Mutating a nanobody against a Photobacterium exonuclease domain-containing protein

The target was an exonuclease domain-containing protein from Photobacterium.

Target sequence: MKPISLENAVILDTETTGLDSNAEIVEISVIEAATGNVLLDTLVTPVQLIPAEAIAIHGITNRQVSGSPIFPKVFKQLLEIVKGRNVLIYNAAYDMRLISQSMKRYGIDVFPFNTQCVMEWYAEFYDEWNDYHDNYKWQSLTNAARQQGIDISDLKAHRALADCEITRRVVMAVNQQLEAQL

Starting nanobody: QVQLQESGGGLVQPGSSLRLSCAASGFTFSSYGMHWVRQAPGKGPEWVSSIHLFGGRTNYATSVKGRFSISRDNPSKTLYLQMNSLRPEDSAVYYCARRNRSASISSGLAGLYRGQGTQVTVSS

In silico complex, binder last:
Amino acid sequence: MKPISLENAVILDTETTGLDSNAEIVEISVIEAATGNVLLDTLVTPVQLIPAEAIAIHGITNRQVSGSPIFPKVFKQLLEIVKGRNVLIYNAAYDMRLISQSMKRYGIDVFPFNTQCVMEWYAEFYDEWNDYHDNYKWQSLTNAARQQGIDISDLKAHRALADCEITRRVVMAVNQQLEAQL
Amino acid sequence: QVQLQESGGGLVQPGSSLRLSCAASGFTFSSYGMHWVRQAPGKGPEWVSSIHLFGGRTNYATSVKGRFSISRDNPSKTLYLQMNSLRPEDSAVYYCARRNRSASISSGLAGLYRGQGTQVTVSS
């Protein structure tokens, strides 16, 4: 497998109201992959209330989002940031589905992102095999950080910005190992 | 062209040991986690073992754990399977395999590119 290039790349993460087809984005963060510089970090006002189960995970309350931009405004910013870049996402299918759901809710046309799933790339690297399903086990972002010995004590887990930086550190750690073996 | 050439199979008695080898060519061997897959007559393929691209992490099917040992030598582009305490139910064609990155990571054994195989027969 090849290192993921951090040049001309961003890392994206979201927080949401839930996991189903009605879920909405409530936080988007984007960082520059090479530097870790913050390019976007915003709450998003959903149409629906955030259920208590989601609040318990990420800590984002309905009061906190009530003064935030709505998704269409945030999405315009997102498009300018990701234009011409590789978008690295830990579990890209999840976040892209949630972005698409929010786009459909507001009648926004589909825009193809150039994405790469870090979770799938890491699963092949870590090489834990599920012999029942005959495939690589997916690793949670928390497991990937622990397995790579990454110190995340300076970060608040379960928020989009922190998870972007954790993802960046996982990519850097794996890249260093792959490059050392070339 | 990607090639995987298995060797070291044969006819042995129960309780015997065999060491299988796989010579790899046509790709960067050290860039792939490697697998052993076996197929007995009239049965579907069965995953046996895998080894990390750097050789540190190994995985084993429950049926072979503690008896089989996978290893690799990246400079010589060679994969090995040491099979100890062989049983009649281990009789199969053994295949060396690597991931086919054109296939989805969730494709199971269909997502593996495998060699020609080597026959292992364990009988009294």

All structures and outcomes here were computed predictions, with no experimental confirmation.

The first candidate combined Leu53Phe in CDR2 with Ser106Asp in CDR3, and predicted binding was sharply reduced. Leu53 had rested against the target's Phe125, while Ser106 only grazed its Asn135. No reliable complex was predicted for the mutant. A bulkier ring or an extra negative charge near an acidic surface could each have been responsible.

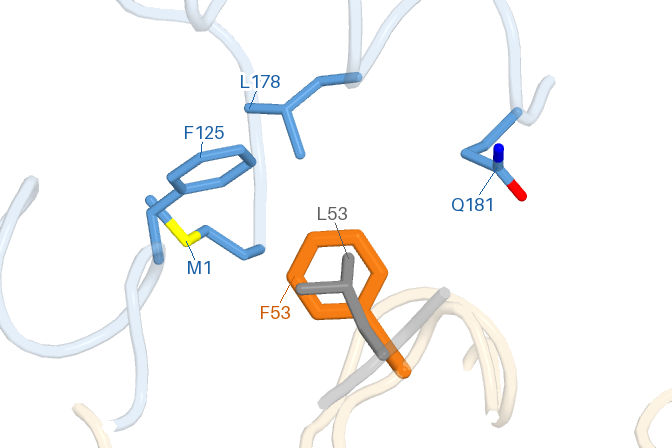
Leu53Phe near Phe125 and Leu178, with the old side chain gray, the new one orange and target residues blue. In every panel, a dashed line is a polar contact in that particular model; the discussion ignores those that don't recur across predictions.

Ser50Gly and His52Arg, both in CDR2, were predicted to be strongly deleterious together. His52 had lain against target residues Phe125, Tyr126 and Asp127, hydrogen bonding to the Phe125 backbone and to Asp127, whereas Ser50 made little contact. The mutant could not be placed with confidence, perhaps because arginine was too long for the site or glycine loosened the strand.

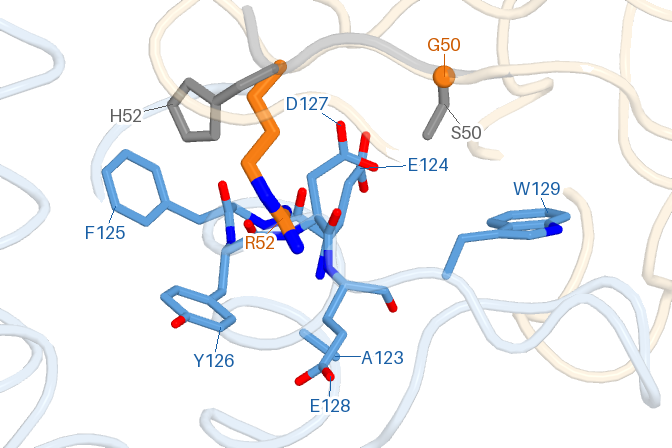
Ser50Gly and His52Arg overlaid on the parent's pose, beside target residues Ala123 to Trp129.

Arg99Lys in CDR3 left predicted binding essentially unchanged. Lysine still lay against the target's Glu124 and Tyr136 but lacked arginine's salt bridge to Glu124. The binder's Arg101 also lost its bridge to that glutamate and its contact with target Met1, while binder Ile105 gained a backbone hydrogen bond to Tyr136. Either the bridges mattered little or the new bond compensated. The parent sequence kept Arg99.

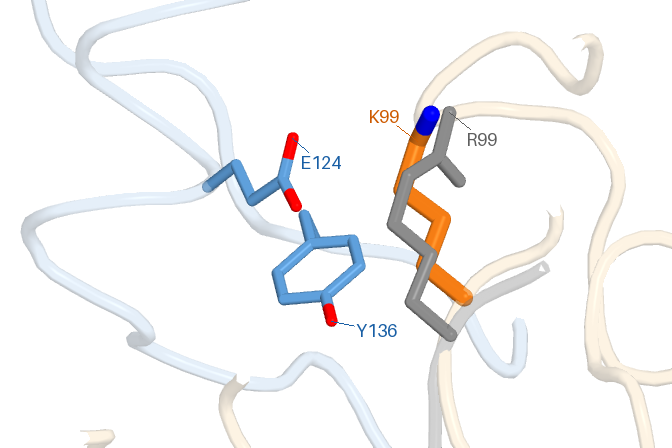
Arg99Lys with the target's Glu124 and Tyr136.

With Ile105Val, also in CDR3, predicted binding was improved. Isoleucine had touched the target's Glu120, Glu124 and Tyr136. Valine gave up Glu124, kept the other two and hydrogen bonded to both through its backbone. Binder Ser104 also gained a hydrogen bond to Glu120, and binder Arg57 reached target Asp127. Removing one carbon probably let the loop settle closer. This candidate became the parent sequence.

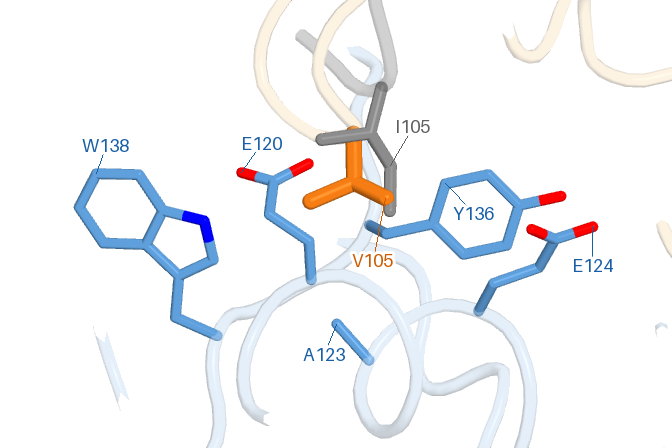
Ile105Val among target residues Glu120, Glu124, Tyr136 and Trp138.

The CDR3 mutation Arg101Ile was predicted to be highly deleterious. Arginine had touched the target's Met1 and paired with its Glu124, but isoleucine found no lasting partner, and the hydrogen bonds from binder Ser104 and Val105 to target Glu120 disappeared. Since Arg101's contacts had been lost harmlessly in the Arg99Lys candidate, they did not fully explain the result; a wider disturbance of the loop may have contributed.

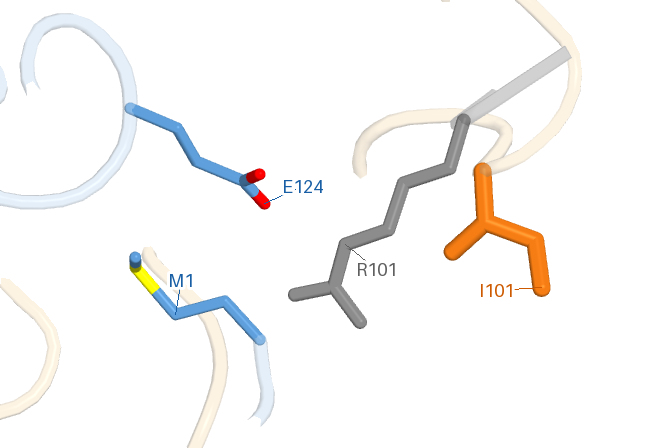
Arg101Ile with the target's Met1 and Glu124.

Next came His52Asn with Phe54Leu in CDR2, for which predicted binding was greatly reduced. Phe54 had spanned the target's helical residues Phe125, Gln177, Leu178 and Gln181, whereas leucine reached only Gln181. Asn52 held on to target Asp127 but lost histidine's grip on Phe125. Binder Leu53 picked up target Met1 and Leu178, yet in CDR3 Arg99 left target Tyr136 and Arg101 left Met1 and Glu124. Poorer coverage of Phe125 was a plausible cause, and both mutations had a part in that loss.

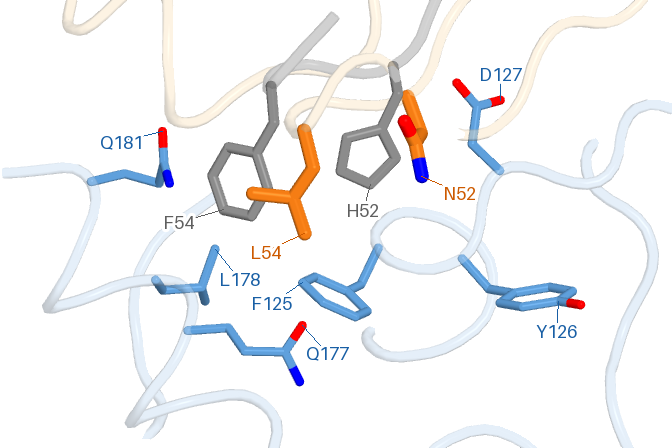
His52Asn and Phe54Leu near target residues Phe125, Asp127, Gln177, Leu178 and Gln181.

Pairing Arg57Thr in CDR2 with Ser104Gly in CDR3 reduced predicted binding severely. Arg57 had leaned on the target's Tyr126 and Asp127 and hydrogen bonded to the tyrosine, while Ser104 had bonded to target Glu120. No dependable binding mode emerged. Threonine probably lacked the reach and glycine had no hydroxyl to offer, but their effects could not be separated.

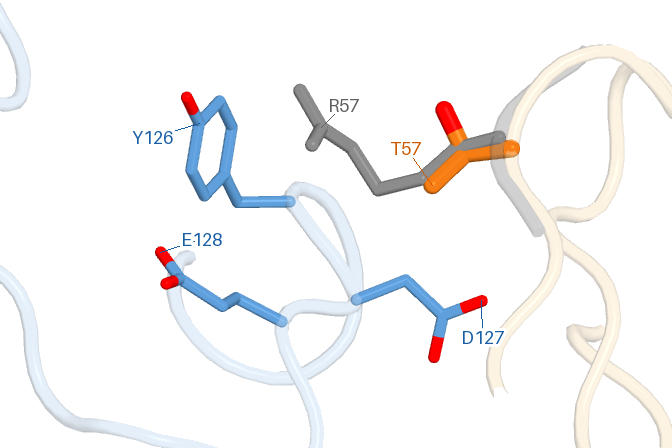
Arg57Thr beside target residues Tyr126, Asp127 and Glu128.

Ser50Arg plus Asn59Leu in CDR2 was predicted to be very deleterious. Asn59 had hydrogen bonded to the target's Asp127 backbone and touched its Trp129, both of which Ser50 only brushed. The mutant's placement was uncertain. A leucine side chain could not have made that bond, and arginine may have been too large, however suitable its charge looked for an acidic loop.

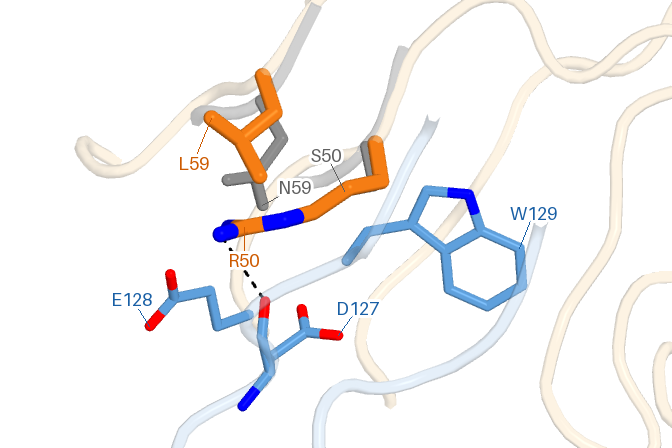
Ser50Arg and Asn59Leu with target residues Asp127, Glu128 and Trp129.

A candidate carrying Phe54Val in CDR2 and Val105Gly in CDR3 showed much reduced predicted binding. Phe54 had covered the target's Phe125 patch, and Val105 had sat against its Glu120 and Tyr136. With both shortened, no convincing complex formed, possibly because hydrophobic surface was stripped from two parts of the interface at once.

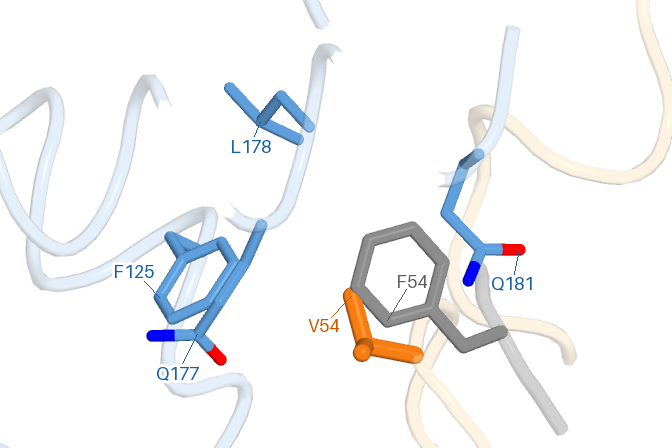
Phe54Val facing target residues Phe125, Gln177, Leu178 and Gln181.

For Tyr32Pro in CDR1 with Leu109Pro in CDR3, the predicted effect was strongly deleterious. Tyr32 had only skimmed the target's Met1 and Glu124, and Leu109 had rested on its Asp134. The mutant had no well-defined position on the target. Because proline restricts the backbone and removes an amide hydrogen, either mutation could have distorted its loop.

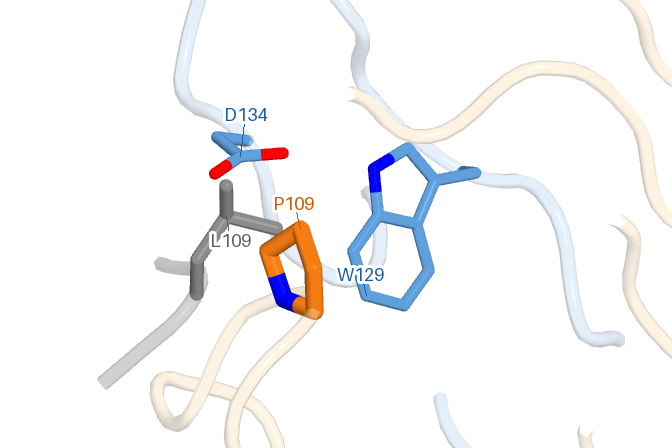
Leu109Pro near the target's Trp129 and Asp134.

Gly108Asn, alone in CDR3, reduced predicted binding drastically. Gly108 had made only glancing contact with target residues His133, Asp134 and Asn135, yet replacing it left no trustworthy complex. Those contacts explained little. The position may have needed a backbone conformation favored by glycine, or lacked room for a side chain.

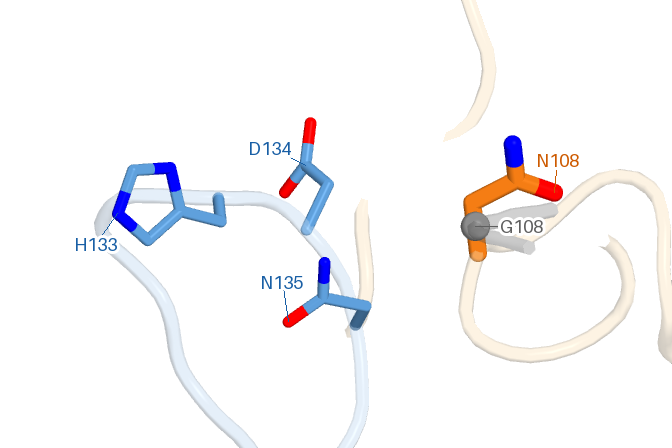
Gly108Asn beside target residues His133, Asp134 and Asn135.

When His52Arg was combined with Leu53Tyr in CDR2, predicted binding was heavily reduced. His52 had hydrogen bonded to the target's Phe125 and Asp127, while Leu53 lightly touched its Phe125 and Leu178. The mutant could not be positioned reliably. Arginine at 52 and an aromatic at 53 had now each appeared in two deleterious pairs, suggesting crowding, though neither was tested alone.

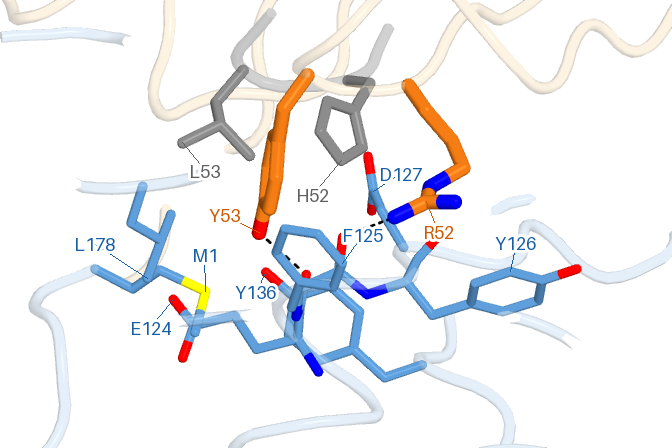
His52Arg and Leu53Tyr near target residues Met1, Phe125, Asp127 and Leu178.

Ser30Asn in CDR1 and Ser106Met in CDR3 were together predicted to be beneficial. Ser30 had no stable contact, and asparagine merely grazed target Gln181. Ser106 had touched target Trp138, whereas methionine lay against the target's Glu120 and Tyr136 and hydrogen bonded through its backbone to Asn135. Framework Thr62 gained a hydrogen bond to target Asp131, although binder Val105 lost its backbone bonds and binder Arg99 left Tyr136. Methionine's long, flexible, nonpolar side chain seemed the likelier contributor, but it was not isolated. Both mutations joined Ile105Val in the parent sequence.

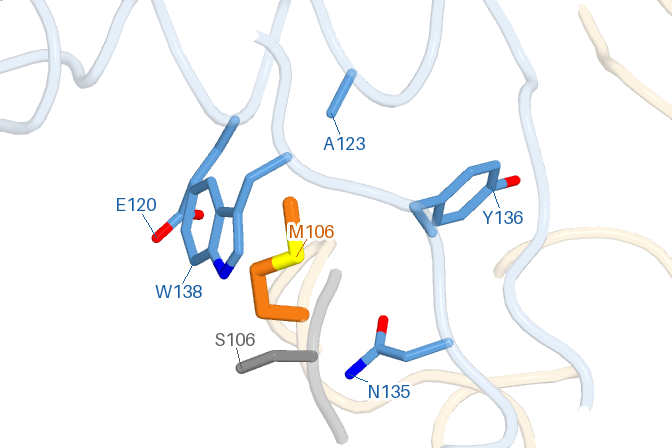
Ser106Met among target residues Glu120, Asn135, Tyr136 and Trp138.

The CDR2 pair His52Asn and Asn59Ser improved predicted binding. Asn52 rested on target Asp127, giving up histidine's hydrogen bonds and its contact with target Phe125. Ser59 bonded to the target backbone at Trp129, where Asn59 had used Asp127. The binder's Trp47, Ser50 and Arg99 gained contacts with the target's Asp134, Trp129 and Tyr136, respectively, while binder Phe54 lost target Leu178. Two smaller polar residues may have let the target's loop sit more snugly. His52Asn was therefore tolerable here, hinting that the earlier loss owed more to Phe54Leu or to the different background. Both mutations were carried forward.

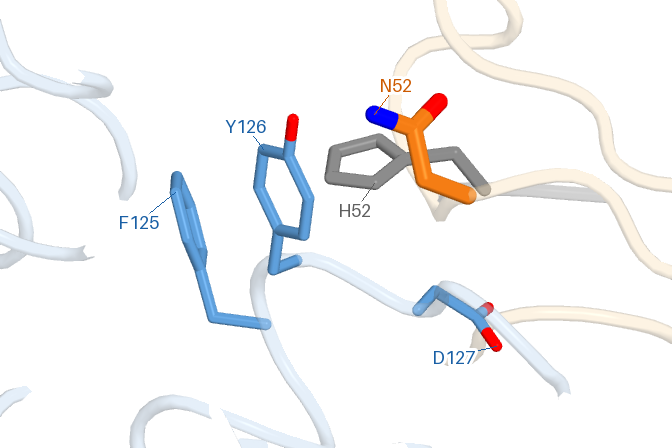
His52Asn with target residues Phe125, Tyr126 and Asp127.

Ser59Asn, a reversion in CDR2, together with Arg99Asp in CDR3 was predicted to be severely deleterious. Ser59 had bonded to the target's Trp129 backbone, and Arg99 had touched its Tyr136 and formed a salt bridge with its Glu124. No credible arrangement was found for the mutant. As lysine had been tolerated at 99, repulsion between aspartate and Glu124 was a reasonable explanation, though the reversion may also have hurt.

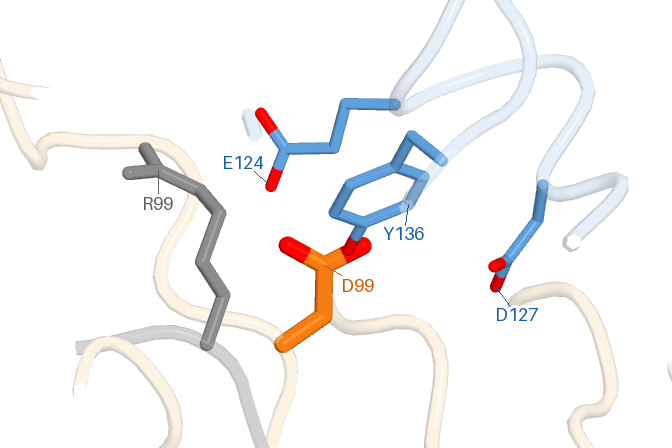
Arg99Asp overlaid on the parent's pose, near target residues Glu124, Asp127 and Tyr136.

The best design overall carried Ser30Asn, His52Asn, Asn59Ser, Ile105Val and Ser106Met. Its interface was modelled with confidence, and its predicted binding was greatly improved over the start.

Final nanobody: QVQLQESGGGLVQPGSSLRLSCAASGFTFNSYGMHWVRQAPGKGPEWVSSINLFGGRTSYATSVKGRFSISRDNPSKTLYLQMNSLRPEDSAVYYCARRNRSASVMSGLAGLYRGQGTQVTVSS

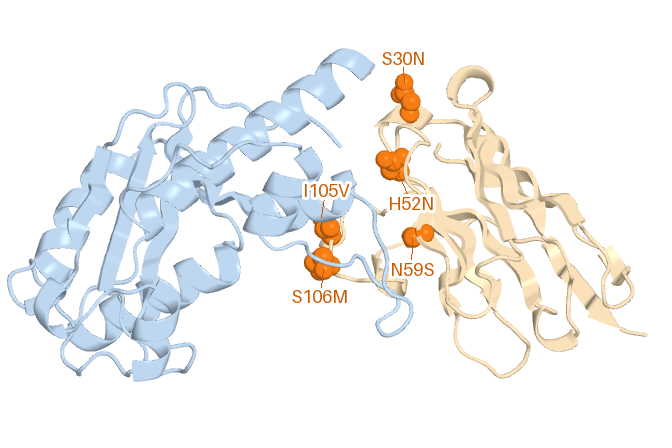
The final complex, with the target pale blue, the nanobody pale orange and its mutated side chains as orange spheres.

Overall, the predictions favored a binder that covered the target's aromatic residues while fitting closely against its acidic surface. In CDR2, that meant phenylalanine at 54 and leucine at 53 over target Phe125, arginine at 57 on target Tyr126, and small polar residues at 50, 52 and 59 along the target's Asp127 to Trp129 stretch. The binder's His35 and Trp47 also lay against Trp129 but were never varied. In CDR3, they favored a positive side chain at 99 opposite target Glu124, compact valine at 105 and methionine at 106 against target Glu120 and Tyr136, and retention of Arg101 and Gly108.

The clearest mutations to avoid were Arg101Ile and Gly108Asn, each predicted to be deleterious alone. With the weaker evidence of paired mutations, the predictions also argued against bulky residues at 50, 52 or 53, smaller ones at 54 or 57, leucine at 59, an acid at 99, and new glycines or prolines in the binding loops.